The target was a nickel superoxide dismutase from Pseudomonadota, an enzyme that converts superoxide into oxygen and hydrogen peroxide. Its site combined a helical surface, where acidic side chains lay among arginines and leucines, with a neighboring proline-rich loop.

Target sequence: MFHKLLEKVDALVNFERASAHCDIPCKIYDPVSAQLAALSVIRFADLIEELNGENPAQLVRLVREKEIHAEKVKQEIRVIWGDYFKAPQIEKYPDVHELAHKIMMAGSACKQHTSRDKGVELLNLVNQFAEYFWSSKDVATYTATCPYPPAEQVVYPKLA

The binder was a nanobody, numbered here sequentially along the chain and not by an antibody scheme.

Starting sequence: QVQLVETGGGLVQPGGSLRLSCTASGYDFSKSSMYWVRQAPGKGLEWLSGIRRSGEPLFYVDSVKGRFTISRDNAKNTLYLQMNSLQPDDTAVYFCAREDFDFDTLIIRFYWGQGTQVTVSS

A model of the two together, with the target as the first chain:
């Protein structure tokens, strides 16, 4: 009981500190930053595979960049999930907490592995979150292949 | 000097097939991912498919899945695109593209061929 309570308090304090640092009064939320970071994870996984075990210094640089971008996905989603999704949005999308948690797990898997498939799984979950976000603003979405490598499917808003 | 030369384009009726080739020189083809990209009249670039150095496909865009097959022959420095069940909206200039990644700057550069015209009309 004490240990679980302390863990809950520590999680709340860390969440509040992150929110305070992100609480610059821009109030601009867009899942595109998370989508671009997930696409970058896929790119770095492909480049790691292309390296084929050659040049350890280049491998370390690629792994570092992959992990930075995987963490950026998690951070960008935490900001939107924590600051934008309030009671009205949660009522409409009651599984958004489960989705956000799946994104955290998929982001961690991308940090721990070099497989392209982990990056695609992460992107697919981020795309689903982007659909919730835009639908919550009464904005329709469509899916298209991004016009650059890794040329994966990305959810875009239909803006007027 | 990196050179990519696309061949195999032409006029074909709807439902027909074409096989495109891209012959590469001036770099180690066997160590690069390669891509097929098309540009329809009045439209932007559409990335159709990519292939790893191993010959494993990376992806297919949904509009071509099941109809197009990417492949490569590293011994011949040649990239292929088999296009089946062609429709008028497949009309475009088709390019092969080589990805070149600078590990020091982390900059990605693409090298392109001149393209080959594919026209699908009755």
């Amino acid at each position: 009981m004490f240990h679980k309570l302390l863990e809950k308090v520590d999680a709340l304090v860390n969440f509040e500190r992150a929110s305070a640092h992100c609480d610059i009064p821009c109030k601009i939320y867009d899942p595109v930053s998370a989508q671009l970071a997930a696409l970058s994870v896929i790119r770095f996984a492909d480049l790691i595979e292309e390296l084929n075990g050659e040049n350890p210094a280049q491998l370390v640089r690629l792994v570092r960049e992959k992990e930075i971008h995987a963490e950026k996905v998690k951070q960008e989603i935490r900001v939107i999930w924590g600051d934008y999704f309030k009671a009205p949005q949660i009522e409409k999308y009651p599984d958004v907490h489960e989705l956000a948690h799946k994104i955290m797990m998929a982001g961690s898997a991308c940090k721990q592995h070099t497989s392209r498939d982990k990056g695609v799984e992460l992107l697919n979950l981020v795309n689903q979150f982007a659909e919730y976000f835009w639908s919550s603003k009464d904005v329709a979405t469509y899916t298209a292949t991004c016009p650059y490598p890794p040329a994966e499917q990305v959810v875009y808003p239909k803006l007027a | 000097q990196v050179q990519l030369v696309e061949t195999g384009g032409g006029l074909v009726q709807p439902g027909g097939s074409l096989r495109l080739s891209c012959t590469a020189s001036g770099y180690d083809f066997s160590k690069s991912s390669m891509y097929w990209v098309r540009q329809a009249p009045g439209k932007g670039l559409e990335w159709l498919s990519g292939i790893r150095r191993s010959g494993e496909p990376l992806f297919y865009v949904d509009s071509v899945k099941g109809r197009f097959t990417i492949s490569r022959d590293n011994a011949k420095n040649t990239l292929y695109l088999q296009m089946n069940s062609l429709q008028p909206d497949d009309t475009a200039v088709y390019f092969c593209a080589r990805e070149d990644f600078d590990f020091d700057t982390l900059i990605i550069r693409f090298y392109w061929g001149q393209g080959t015209q594919v026209t699908v009309s009755s």

The binder's CDR1 and CDR2 loops faced the target's acidic D46, E49, E50 and E54, while CDR3 reached target R43, L47 and the helix around L62. Framework residue W47 rested against the target's proline-rich loop. All structures and outcomes here were predicted, and none was measured. Each trial made substitutions in the template, meaning the best design up to that point.

## Trial 1: I108H and F110G

The I108H and F110G mutant was predicted to be affinity-reducing. In the template's CDR3, I108 grazed target R43 and L47, and F110 lay against target P149. The variant could not be placed reliably. Glycine has no side chain to cover a proline, which may explain the decline, though histidine could also have contributed.

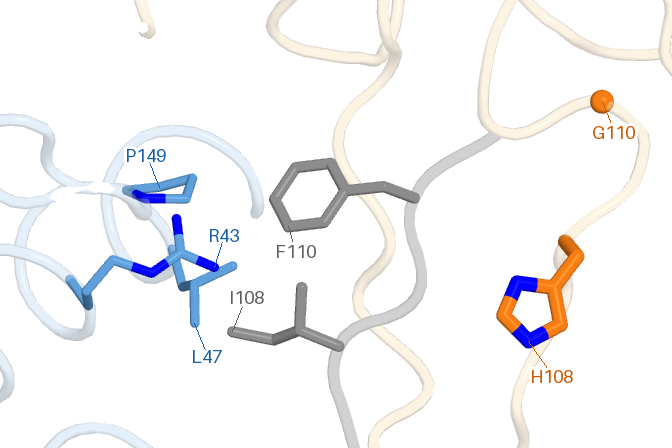
I108H and F110G are overlaid on the template's pose, with old side chains in gray, new ones in orange and target R43, L47 and P149 in blue. The close-ups each come from a single predicted structure, whose polar contacts are dashed; some don't hold up in repeat predictions, and the text doesn't count them.

## Trial 2: Y35R

After Y35R, the binder was predicted to bind more loosely. Y35, in CDR1, had lightly touched target R43 and P149. The arginine's position was uncertain, but a positive charge so near R43 would plausibly be repelled.

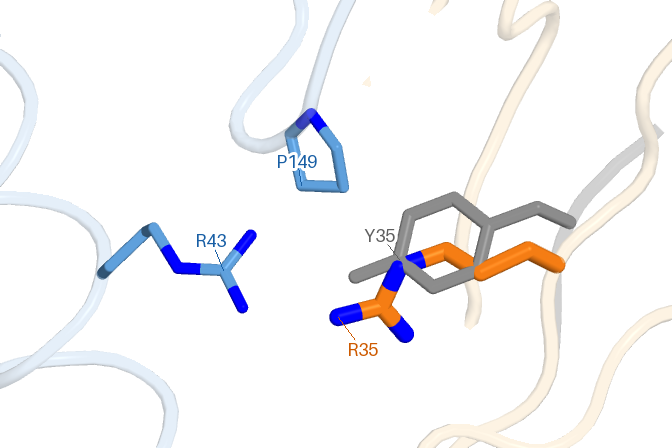
Y35R is shown beside target R43 and P149.

## Trial 3: R52Q and F110E

With R52Q and F110E, the binder ranked below the template in predicted binding. R52, in CDR2, had formed a salt bridge with target D46, although it also lay near the like-charged target R116. No dependable structure emerged. Glutamine could not keep that bridge, and glutamate seemed a poor replacement for the ring against target P149, so either change might have been responsible.

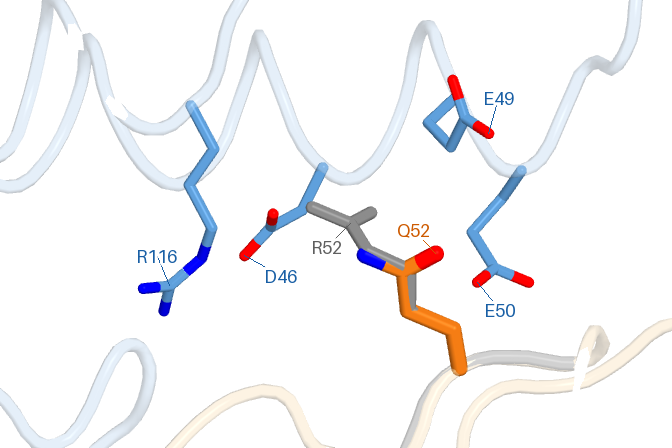
R52Q is overlaid on the template's pose near target D46, E49, E50 and R116.

## Trial 4: S32H and R53K

Under S32H and R53K, predicted binding was preserved, and the template stayed unchanged. Binder S32 had only brushed target E50, whereas R53 hydrogen-bonded to that residue's backbone and leaned on target N52. The new contacts were uncertain, but lysine retained a long, positive side chain, which may have sufficed on this acidic surface.

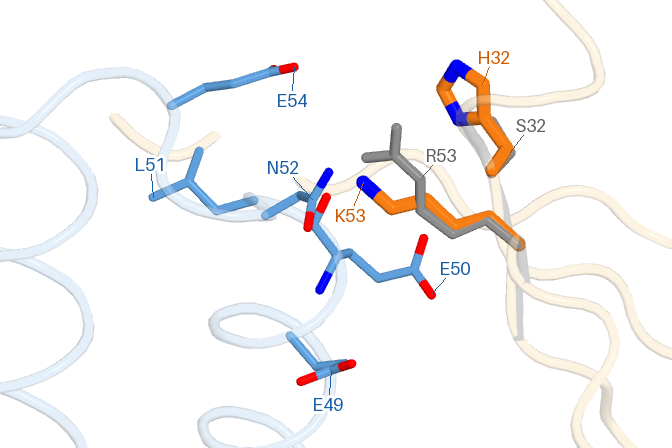
S32H and R53K are overlaid on the template's pose near target E50, N52 and E54.

## Trial 5: F59M and L106H

The F59M and L106H variant was expected to bind less avidly than the template. Binder F59 had rested on target A151, and L106 on target E65. Losing a flat ring or making position 106 more polar could have loosened the fit, but there was no reliable structure to distinguish these explanations.

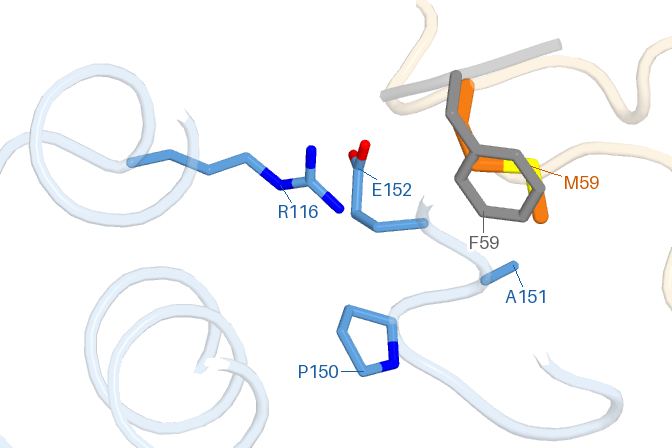
F59M is shown with target R116, P150, A151 and E152.

## Trial 6: S32N and I108Y

The S32N and I108Y mutant was classified as affinity-neutral in the prediction and was not kept. Both original residues only skimmed the target, S32 at E50 and I108 at R43 and L47. Although the new arrangement was unclear, the result suggested that these marginal positions had some tolerance for larger side chains.

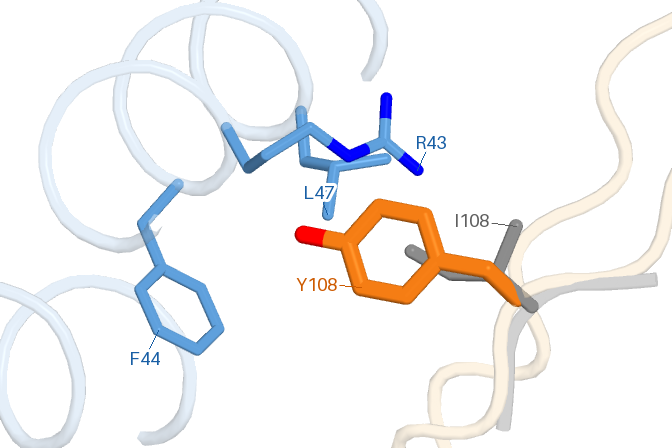
I108Y is overlaid on the template's pose beside target R43, F44 and L47.

## Trial 7: L106M and F110Y

After L106M and F110Y, the binder was predicted to bind tighter, and it became the template. M106 exchanged leucine's packing against target E65 for light contact with F44, R61, L62 and E65. Y110 hydrogen-bonded to target R43, while binder Y35 took over against target P149. The added hydroxyl and the flexible methionine were both plausible contributors.

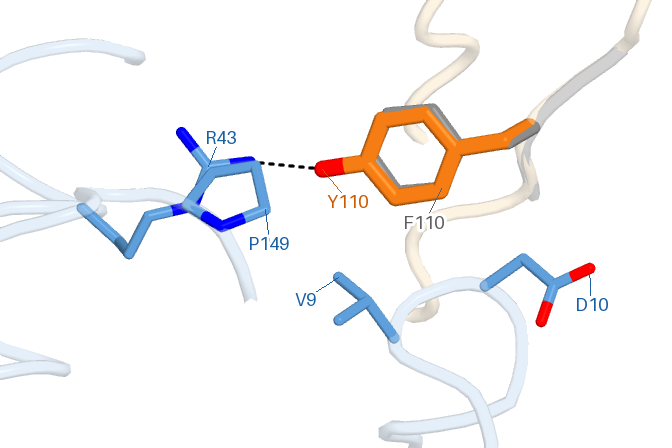
F110Y is shown near target R43 and P149, with the old binder overlaid on the new pose.

## Trial 8: R53K and E99Y

With R53K and E99Y, the binder ranked far below the template in computed binding. Binder R53 had engaged target E50 and E54, and E99, in CDR3, had made a salt bridge with target R43. The variant's placement was unresolved. Because R53K had been tolerated in trial 4, losing the charge of E99 was the likelier cause, though the template had since changed.

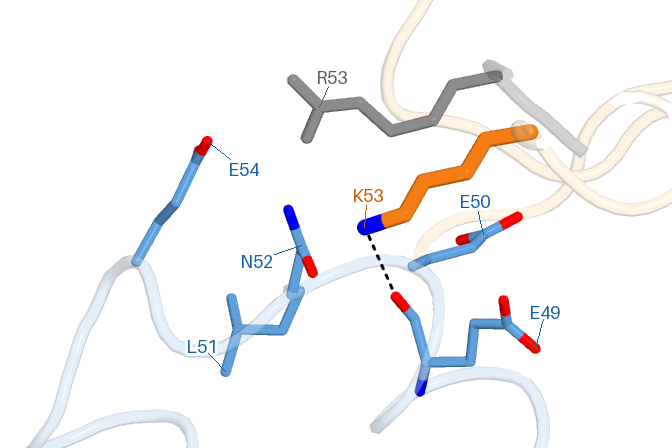
R53K is shown near target E50, N52 and E54.

## Trial 9: R53Y and F59M

Under R53Y and F59M, predicted binding was impaired. Y53 lay against target E49 and E50 but lacked arginine's hydrogen bonds to E50 and its salt bridge with E54. M59 still met target A151, and binder D62 gained a hydrogen bond to target Q153. The lost arginine contacts offered an explanation, but F59M had also been part of an earlier decline.

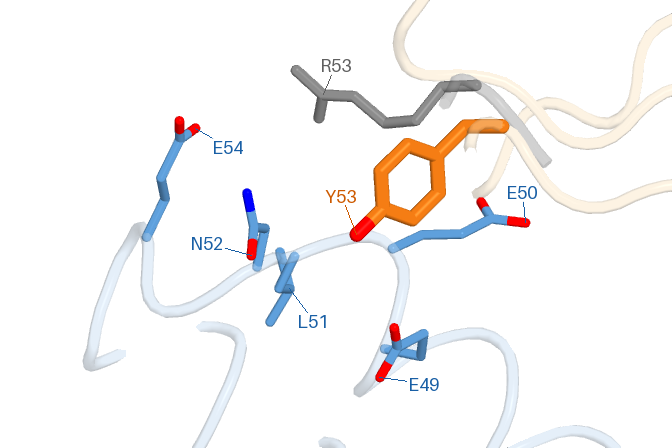
R53Y is shown with target E49, E50 and E54.

## Trial 10: R52L and E56R

The R52L and E56R variant was expected to bind more avidly than the template and replaced it. L52 kept the packing against target E49 and E50, giving up salt bridges to D46 and E50 but removing a positive charge near target R116. Binder E56 had made no lasting contact, whereas R56 paired with target E49.

Elsewhere, binder Y35 gained a hydrogen bond to target R43, R53 a salt bridge to target E50, and L58 contact with target D46. Together, the substitutions appeared to move CDR2's positive charge to a more suitable spot.

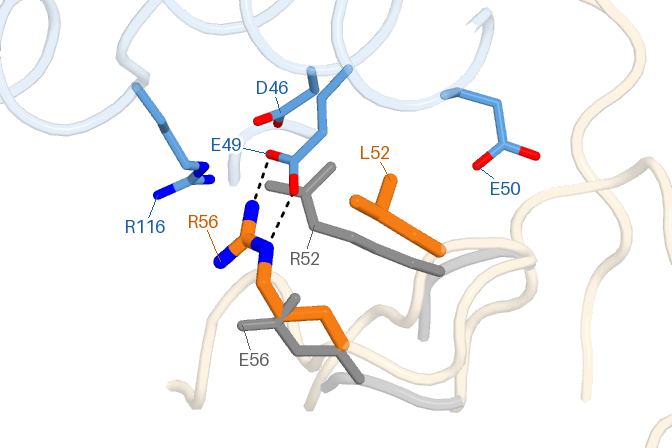
R52L and E56R are shown with target D46, E49, E50 and R116.

## Trial 11: R56H and L58Y

The R56H and L58Y mutant was predicted to be strongly affinity-reducing. Histidine, shorter and mostly uncharged, lost the salt bridge to target E49. Y58 added hydrogen bonds to target R43 and D46, but binder Y110 lost its own bond to R43. Binder L52 and F103 also lost their packing against target E49 and L51, respectively. The new hydrogen bonds apparently could not repay these losses.

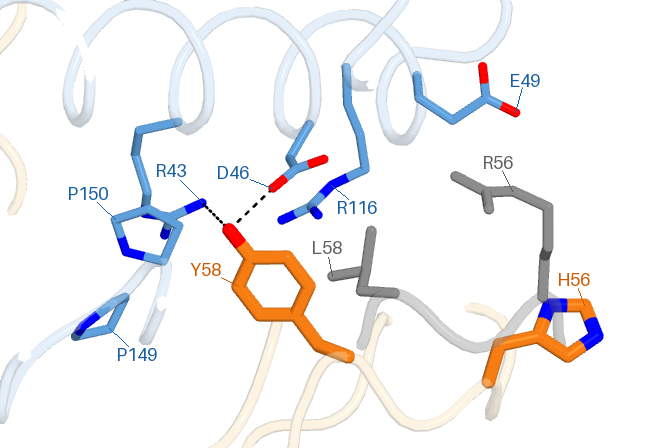
R56H and L58Y are shown near target R43, D46, E49 and R116.

## Trial 12: R53H and M106E

After R53H and M106E, the binder was predicted to bind much more loosely. Binder R53 had formed salt bridges with target E50 and E54, and M106 had lain against target E65. No trustworthy structure was obtained, but both changes looked electrostatically costly: one withdrew a positive charge from acidic partners, and the other put an acid near another acid.

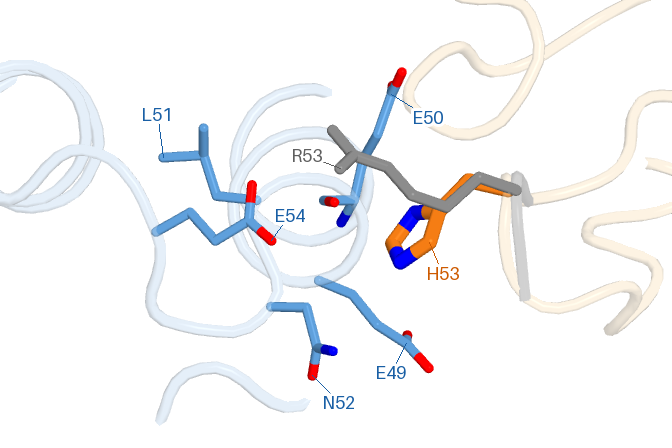
R53H is shown beside target E50, N52 and E54.

## Trial 13: Y35N

With Y35N, the binder ranked below the template in predicted binding. Tyrosine had both hydrogen-bonded to target R43 and covered target P149, while asparagine held no steady contact. Binder F103 also lost its packing against target L51. Taken with Y35R, this suggested that the position needed the reach and ring of tyrosine as well as its polarity.

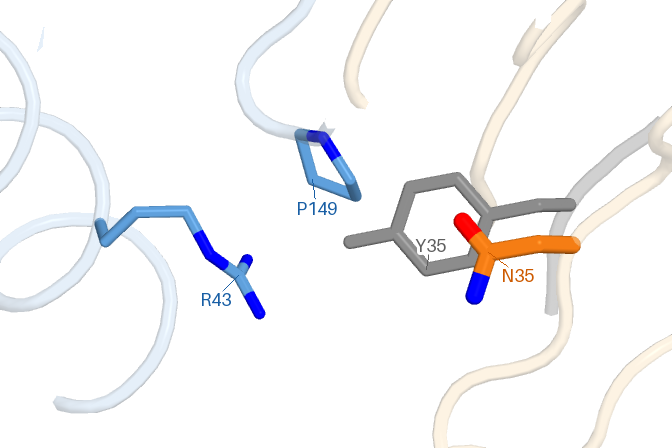
Y35N is shown with target R43 and P149.

## Trial 14: L52N and F103Y

Under L52N and F103Y, modelled binding was impaired. N52 only grazed target E49 and E50, where leucine had fitted closely. Y103 kept phenylalanine's contacts with target L51, Q58, R61 and L62, and binder D104 and M106 gained contacts with target R61 and L62, respectively. Poorer packing at position 52 was the visible loss, although a cost from the tyrosine could not be excluded.

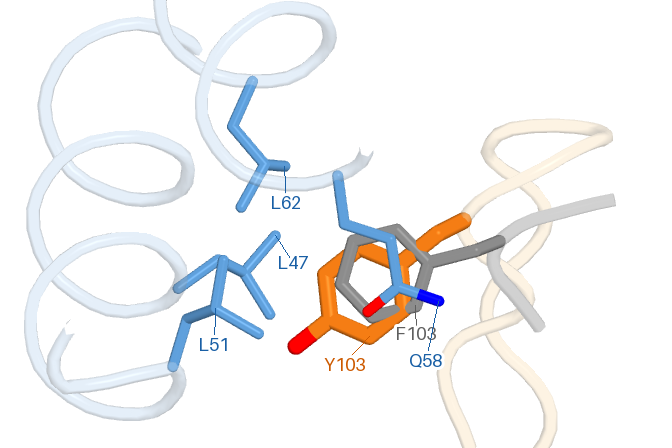
F103Y is shown among target L47, L51, Q58 and L62.

## Trial 15: F103G

The F103G variant was predicted to bind more avidly than the template and was carried forward. Glycine gave up the ring's contacts with target L51, Q58 and L62 but kept the backbone hydrogen bond to target R61, and binder M106 settled against target L62. The contacts alone did not explain the gain. Removing bulk may have let CDR3 sit more comfortably against the helix.

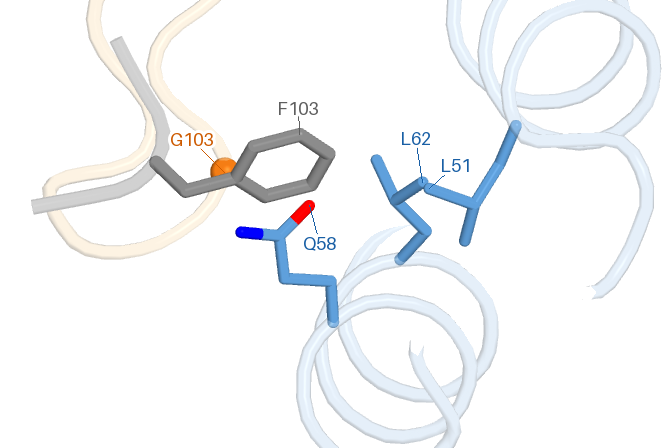
F103G is shown near target L51, Q58 and L62.

## Trial 16: G103F and M106L

The G103F and M106L mutant was computed to be affinity-reducing. The restored phenylalanine lay against target A57, Q58 and R61, without the backbone hydrogen bond to R61. L106 met only target E65, where methionine had also reached R61 and L62. The result agreed with trials 7 and 15, without showing how much each reversal cost.

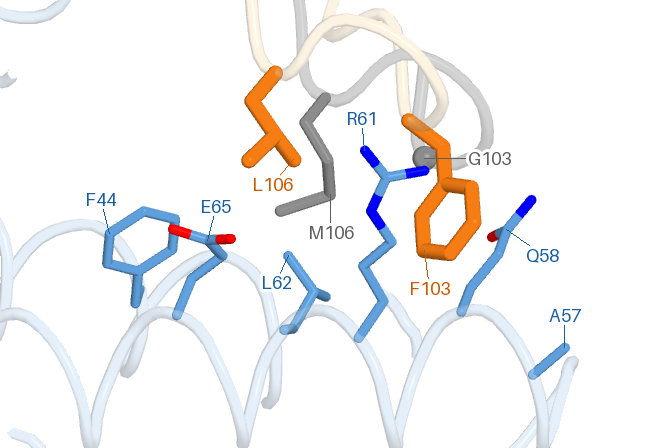
G103F and M106L are shown with target A57, Q58, R61, L62 and E65.

## Trial 17: S33M and Y110F

After S33M and Y110F, the binder was expected to bind tighter, and both substitutions were kept. In CDR1, M33 lost serine's side-chain hydrogen bond to target E50, retained the backbone one, and nestled against target L47 and E50. F110 gave up the bond to target R43 and returned to P149, while binder F59 gained contact with target R116. Added nonpolar contact may have outweighed the lost bonds, especially as binder Y35 and E99 still engaged R43.

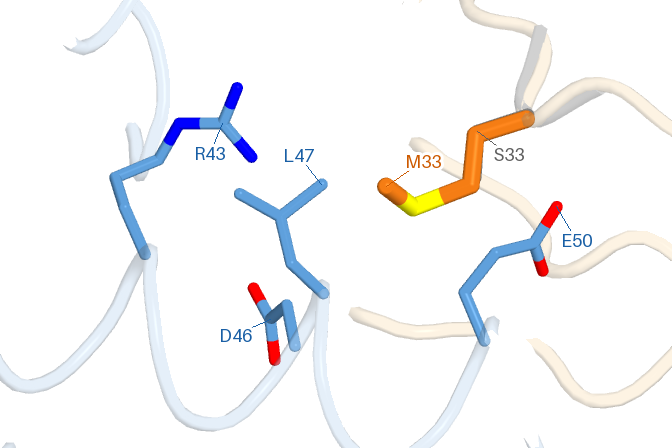
S33M is shown beside target R43, D46, L47 and E50.

## The resulting design

The design from trial 17 was the best overall and was predicted to bind far better than the start. It carried S33M, R52L, E56R, F103G and L106M.

Final sequence: QVQLVETGGGLVQPGGSLRLSCTASGYDFSKSMMYWVRQAPGKGLEWLSGILRSGRPLFYVDSVKGRFTISRDNAKNTLYLQMNSLQPDDTAVYFCAREDFDGDTMIIRFYWGQGTQVTVSS

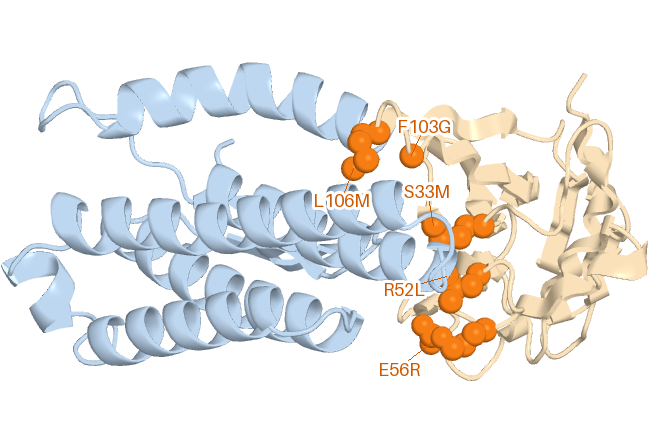
The whole complex is shown with the target in pale blue, the binder in pale orange and side chains that differ from the start as orange spheres.

## What this target wanted from a binder

Along the target's acidic stretch, the predictions favored positive side chains at binder positions 53 and 56, facing E49, E50 and E54, with nonpolar leucine at 52 and methionine at 33. Around target R43 and P149, they favored glutamate at binder position 99, tyrosine at 35 and an aromatic ring at 110. Beside target R61 and L62, they favored glycine at binder position 103 and methionine at 106. Binder K31, W47 and F101 also supported the interface but were never varied. Only positions 35 and 103 were changed alone, so the other preferences were less certain.

The changes to avoid, by these predictions, were those that brought like charges together, removed the charge at binder position 53, 56 or 99, shortened Y35, or put polar side chains in place of L52 or M106. Extra hydrogen bonds or bulk did not reliably help, and seemed least useful where neighboring contacts were lost in exchange.